Engineer: The target is TPT1 protein: MELRATLLALFLCGITTHFSTGLTIYRDVISGDEMFSDTFKIRLRDDGIFYEVEGRLVTRRKSTFDDHLIMEGADPVDIPDIDSVTSGVDIVLNHNLQETSFTKEQYKEYMNGYFKRIKEHLEKKNPGRVKVLMKDVQSVYEEILAHLKEWQFFRGESNNEEGMVALLNFDRDDDTPYMLFFKDGLEEEKG

The starting minibinder is: SEEARRLYREALRILRAMLRELYEAIDEADDRDVDDFMEIMFALLDAIDDVREALEEEEERGR

In silico complex, binder last:
């Protein structure tokens, strides 16, 4: 009995470690939040500023073991608290990203503070990138502010107001959702 | 009016030229001076955005 429990514990511990080490996780250098992983289709944009991460719109139900508790045929409007159904972009759901909103003035103030925090980070970790960051700021300002109402904004799981704000939009041609994450604000962590 | 649109376009040209001069100064500067350049850069970008928005509003009126 004791030996079998020990072997099972080692086996489960090994499975857990394997899953943790098999992925590349992209963490916000400010908050430490896990923003996305390489389980998604990732492309570095030609400008080198953003990772573009392709998502899918999904609808998820509460745990499958609760199938008998789901009122089949019930009108969803008739259920005051529909915790059993969640819809959204899979990147957002998988990493518990927190939606937020900005006026133009609020976004400018946020970005000024954010780029200063990234500059301070780069000064310690990669000083040669600081001048590149300065040029990147112009591109971000112009692209995001020009179409501010077209973006949806997401913070990490901790909802840290100083951390990265990822941007969500939908491909013009096929409505595929994609998210933009600032490359110099991320640290890669192998599983 | 046409006069207002012309003035806004000229303002944008001047502000963008100033931003180019700033980036040339950044390229030549000692790394420790970057904070001051960043504040100037934010001010220029903010001004450019405000004037661009004003020009778009004038183009909407100007038929």
């Amino acid at each position: 009995m004791e030996l079998r429990a020990t072997l099972l514990a080692l086996f489960l511990c090994g499975i857990t470690t394997h899953f943790s080490t098999g992925l590349t996780i992209y963490r916000d250098v400010i908050s430490g939040d896990e923003m996305f992983s390489d389980t998604f289709k990732i492309r570095l944009r030609d400008d080198g500023i953003f990772y573009e991460v392709e998502g899918r719109l999904v609808t998820r139900r509460k745990s499958t073991f609760d199938d008998h508790l789901i009122m089949e045929g019930a009108d969803p409007v008739d259920i005051p608290d529909i915790d059993s159904v969640t819809s959204g972009v899979d990147i957002v759901l998988n990493h518990n990203l927190q939606e937020t909103s900005f006026t133009k003035e609020q976004y400018k103030e946020y970005m000024n503070g954010y780029f200063k925090r990234i500059k301070e980070h780069l000064e310690k970790k990669n000083p040669g990138r600081v001048k590149v960051l300065m040029k990147d700021v112009q591109s971000v300002y112009e692209e995001i502010l020009a179409h501010l109402k077209e973006w949806q904004f997401f913070r990490g799981e901790s909802n840290n107001e100083e951390g990265m704000v990822a941007l969500l939009n939908f491909d013009r041609d096929d409505d595929t959702p994609y998210m933009l994450f600032f490359k110099d604000g991320l640290e890669e962590e192998k599983g | 009016s046409e006069e207002a649109r012309r003035l806004y376009r000229e303002a944008l040209r001047i502000l963008r030229a100033m931003l180019r001069e700033l980036y040339e100064a950044i390229d030549e500067a000692d790394d420790r001076d970057v904070d001051d350049f960043m504040e100037i850069m934010f001010a220029l970008l903010d001004a450019i955005d405000d004037v661009r928005e004003a020009l778009e509003e004038e183009e909407e009126r100007g038929r």

Analyst: All structures and outcomes here are computed predictions of the interface, not measurements.

Engineer: Are F42Q and L55A together likely to make the binder stickier?

Analyst: No, likely far less sticky. Both sit in binder helix 2, where F42 packs against target N112, F115, K116 and V137, while L55 has no lasting contact. The mutant cannot be placed reliably. Losing the ring is the likelier cause, though the pair leaves that open.

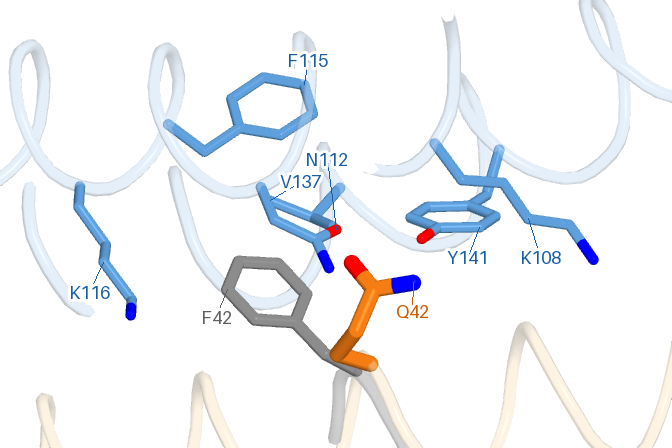
F42Q overlaid on the earlier pose near target N112, F115, K116 and V137, with the old side chain gray, the new orange and the target blue. Dashes in these pictures mark polar contacts in a single prediction; the text follows the consensus of the predictions, so the two can differ.

Engineer: Would you expect L19S to help engage the target?

Analyst: No, it should hinder engagement greatly. In helix 1, leucine packs against target Q138, and serine hydrogen-bonds to it instead. That bond apparently cannot replace the nonpolar bulk.

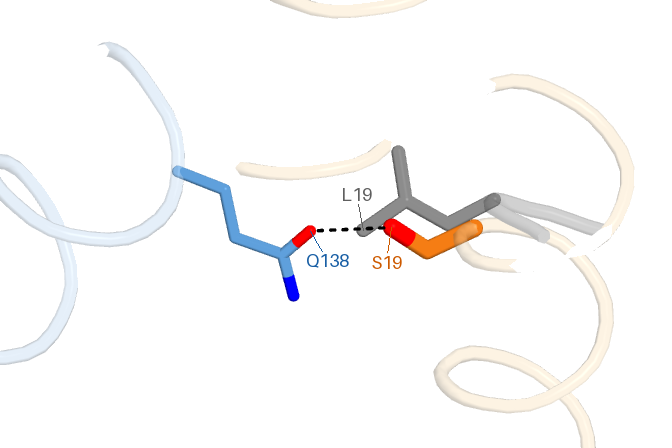
L19S beside target Q138.

Engineer: Determine whether binding rises after D46A.

Analyst: No, predicted binding stays about flat. This helix 2 aspartate forms a salt bridge with target K108, whereas alanine only grazes K108 and Y141. Binder D31 also loses its bridge to target K131, so both bridges look dispensable.

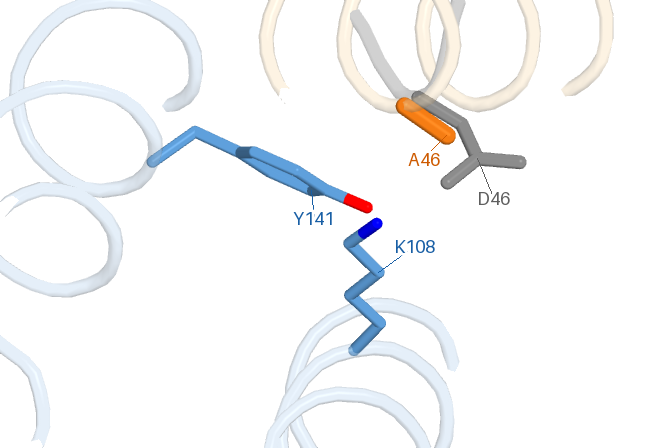
D46A beside target K108 and Y141.

Engineer: Is A29F with L45I expected to enhance or reduce affinity?

Analyst: It is expected to reduce it. Loop residue A29 makes a backbone hydrogen bond to target K131, which phenylalanine merely brushes. In helix 2, I45 keeps leucine's contacts with target Q138 and Y141. Despite new packing elsewhere, binder D27 loses its bonds to target K131 and K135, and Y23 its hydrogen bond to Q138. A disturbed loop could explain this.

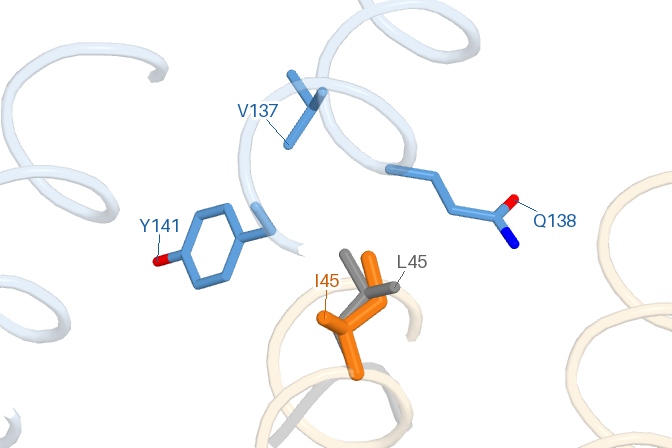
L45I beside target V137, Q138 and Y141.

Engineer: So if I introduce M38I and F42Y, does binding go down?

Analyst: Yes, it is predicted to drop sharply. In helix 2, M38 reaches target F115, K116, K119 and M134, but the shorter, branched isoleucine keeps only the last two. Y42 gains target Y141 yet also loses F115 and K116, and leaving those uncovered may be the cost.

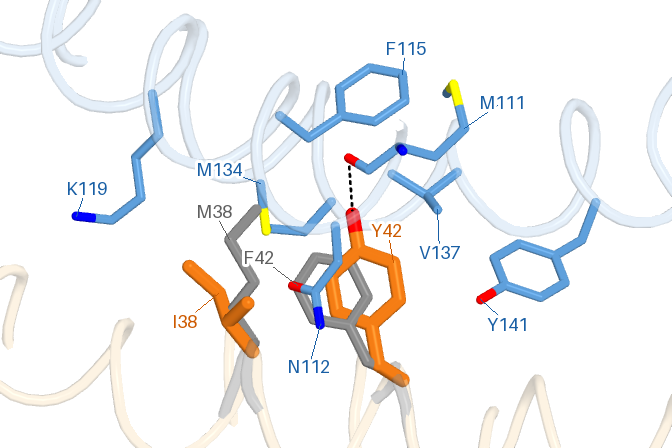
F42Y and M38I near target N112, F115, K119, M134 and Y141.

Engineer: Are F42I and D49M likely to make it stickier?

Analyst: No, likely less sticky. I42 retains only target N112. Further along helix 2, M49 trades aspartate's salt bridges with target K104 and K108 for packing against those lysines, Y141 and L145. That nonpolar contact may offset some of the loss, but the effects cannot be separated.

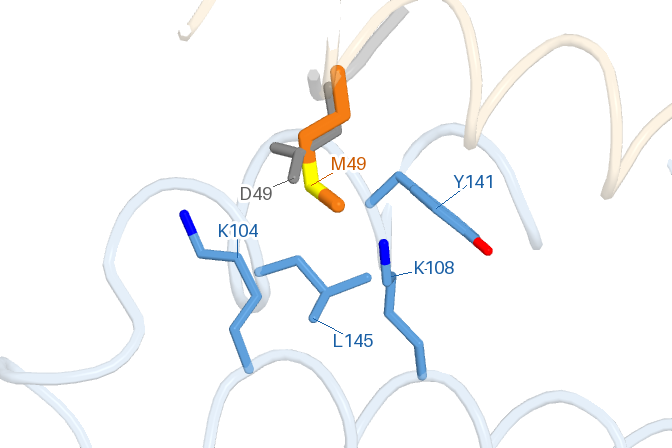
D49M among target K104, K108, Y141 and L145.

Engineer: Should E39N with M41Q help engagement?

Analyst: No, modelled engagement seems unaffected. Both are in helix 2. N39 replaces a salt bridge to target K116 with a hydrogen bond. Q41, similar to methionine in length, still packs against target M134 and V137 and adds a hydrogen bond to the M134 backbone.

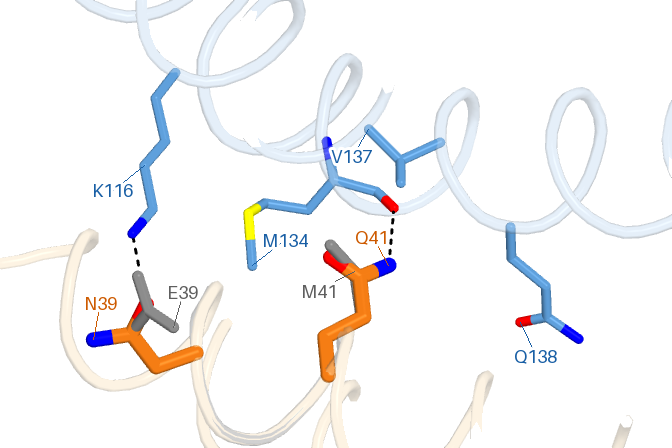
M41Q and E39N near target K116, M134 and V137.

Engineer: Determine whether binding rises after E39Q and F42M.

Analyst: No, computed binding falls steeply. Q39 loses the salt bridge and scarcely reaches target K116, while M42 keeps N112 and V137 but loses F115 and K116. An uncharged residue 39 is tolerated in the previous mutant, so I suspect the missing ring.

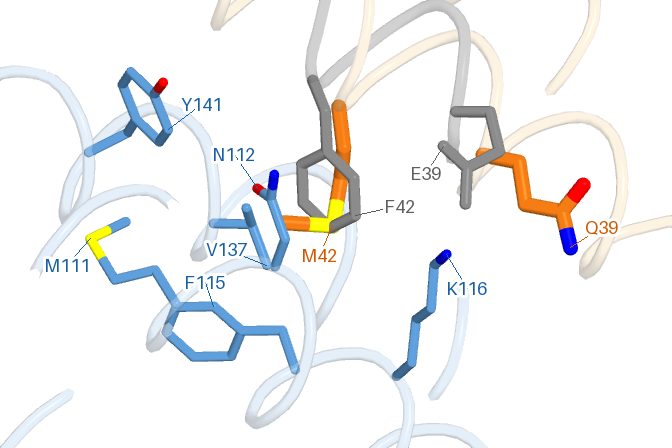
F42M and E39Q near target N112, F115, K116 and V137.

Engineer: Would D31K with F42N enhance or reduce affinity?

Analyst: It is expected to reduce it greatly, and no trustworthy binding position emerges. Early in helix 2, D31 pairs with target K131, which a lysine might repel. Asparagine is probably too small and polar to replace F42.

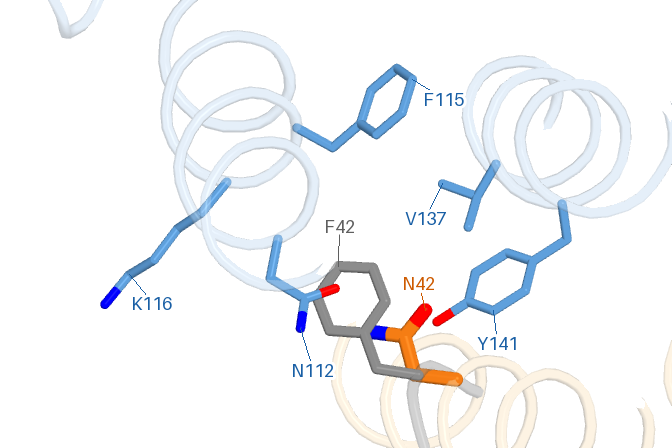
F42N near target N112, F115, K116 and V137.

Engineer: So if I introduce V34L, does binding go down?

Analyst: No, predicted binding goes up. In helix 2, valine packs against target K119 and V130, while leucine shifts to K131 and M134. Its longer reach plausibly gives a better nonpolar fit, even though binder Y23 loses its hydrogen bond to target Q138. This mutant becomes the running best.

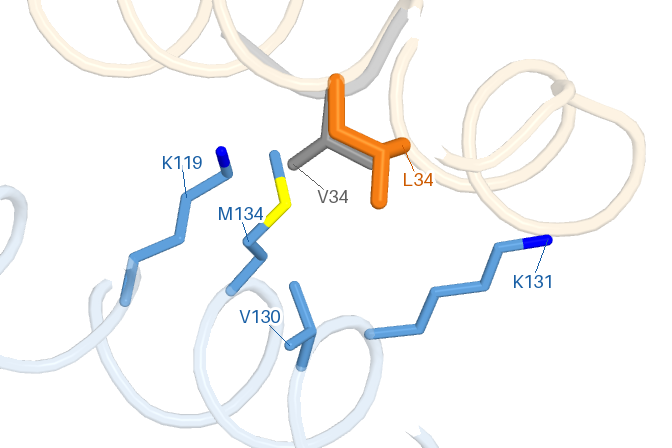
V34L among target K119, V130, K131 and M134.

Engineer: Are Y23F and A54L likely to make that design stickier?

Analyst: No, it is likely about unchanged. In helix 1, F23 lacks the hydroxyl that bonds to the target's M134 backbone, but packs against M134, K135 and Q138, so that bond seems optional. Residue 54, in helix 2, makes no lasting contact either way.

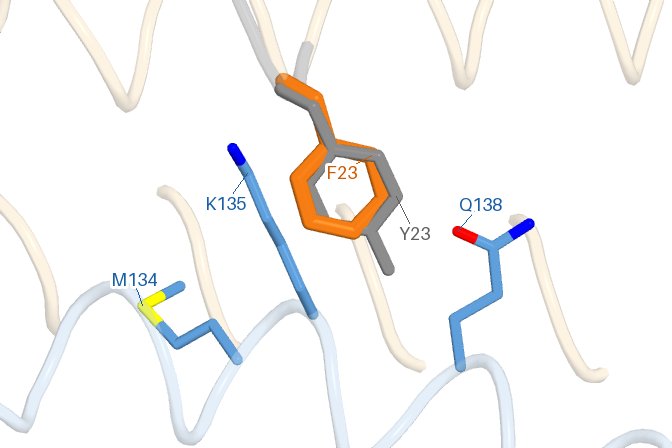
Y23F beside target M134, K135 and Q138.

Engineer: Would you expect Y23N with D46S to help engagement?

Analyst: Yes, it should help, and both mutations join V34L in the running best. N23 gives up tyrosine's packing and its bond to the target backbone, and hydrogen-bonds to target Q138. S46 swaps the salt bridge with target K108 for a hydrogen bond and packing, and removes a negative charge near target E105. Binder M41 also gains contact with Q138. Less repulsion may contribute, but D46A removes that charge too without predicted benefit, so neither mutation can take the credit alone.

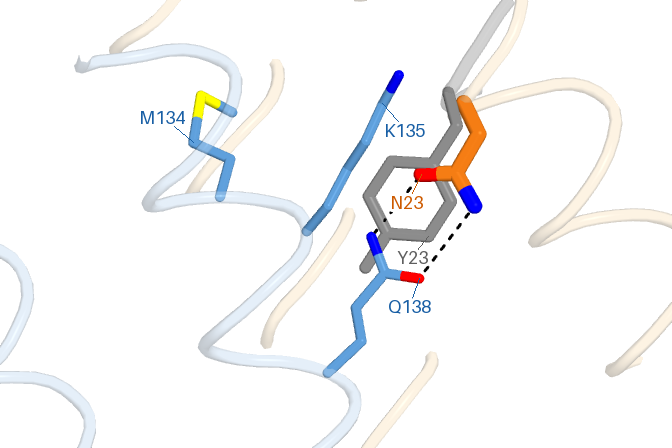
Y23N beside target M134, K135 and Q138.

Engineer: Determine whether binding rises after M41L and F42H.

Analyst: No, predicted binding falls steeply, leaving no dependable model of the complex. In the running best, M41 packs against target M134, V137 and Q138, and F42 against N112 and K116. Leucine's branching or histidine's smaller, more polar ring could spoil that fit.

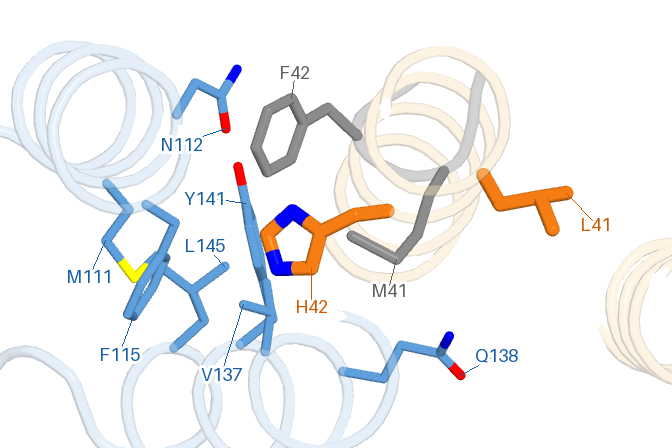
F42H and M41L overlaid on the earlier pose near target N112, F115, V137 and Q138.

Engineer: Is R20Q expected to enhance or reduce affinity?

Analyst: It is expected to do neither. This helix 1 position has no persistent target contact as arginine or glutamine, which probably explains why its charge matters little.

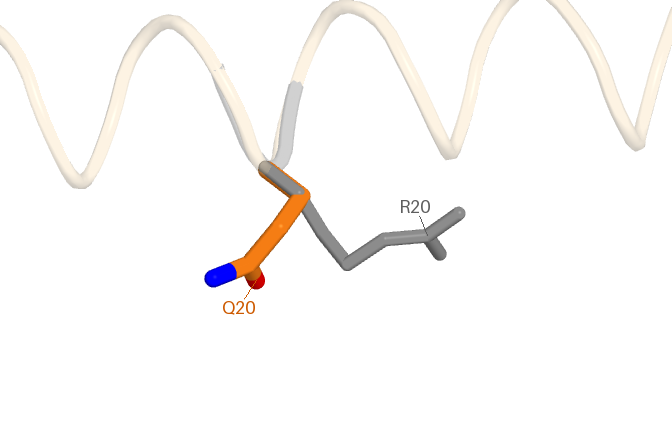
R20Q, with no target residue close enough to draw.

Engineer: So if I introduce D50E, does binding go down?

Analyst: No, computed binding holds steady. In helix 2, the longer acid keeps both the salt bridge to target K108 and the like-charge approach to E105.

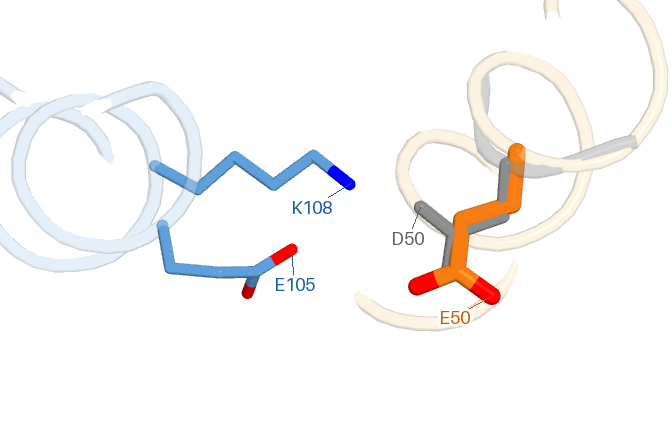
D50E beside target E105 and K108.

Engineer: Are L34M and R52I likely to make it stickier?

Analyst: No, likely about unchanged. M34 keeps target K131 and exchanges M134 for V130. Late in helix 2, I52 loses arginine's packing against target A146 but also its likely repulsion from K104, while binder S46 stops packing against target K108. These changes may cancel.

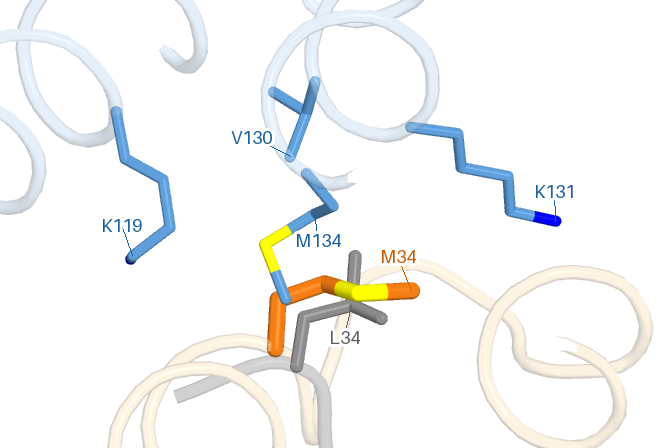
L34M among target K119, V130, K131 and M134.

Engineer: Which design is best overall?

Analyst: The one carrying V34L, Y23N and D46S, which is predicted to bind far better than the start, with a confidently modelled interface: SEEARRLYREALRILRAMLRELNEAIDEADDRDLDDFMEIMFALLSAIDDVREALEEEEERGR

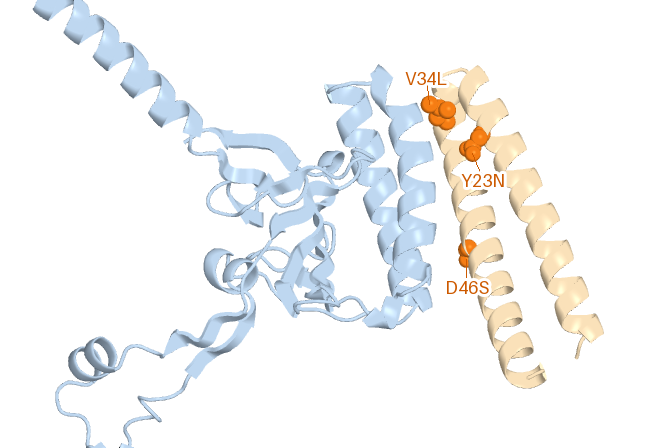
The final complex, with the target pale blue, the binder pale orange and the side chains that differ from the start as orange spheres.

Engineer: What does this target want from a binder?

Analyst: The predictions favor nonpolar packing against its helices, bordered by polar contacts to its lysines. Keep binder F42 against target N112 and K116, since every mutant replacing it fares worse, although each also carries another mutation. Keep L19 against target Q138, and retain M38 and L45 across F115, M134 and Y141. At 34, leucine is favored over valine, and methionine seems tolerated.

Around that core, the predictions favor N23 and S46 together, hydrogen-bonding to target Q138 and K108. Binder acids at 27, 35, 49, 50 and 53 complement target lysines, though the bridges from 39 and 46 appear replaceable, and 20 and 54 look permissive. Avoid a small polar residue at 19 or any of these substitutions at 42, and be wary of bulk at 29, where the loop backbone holds target K131.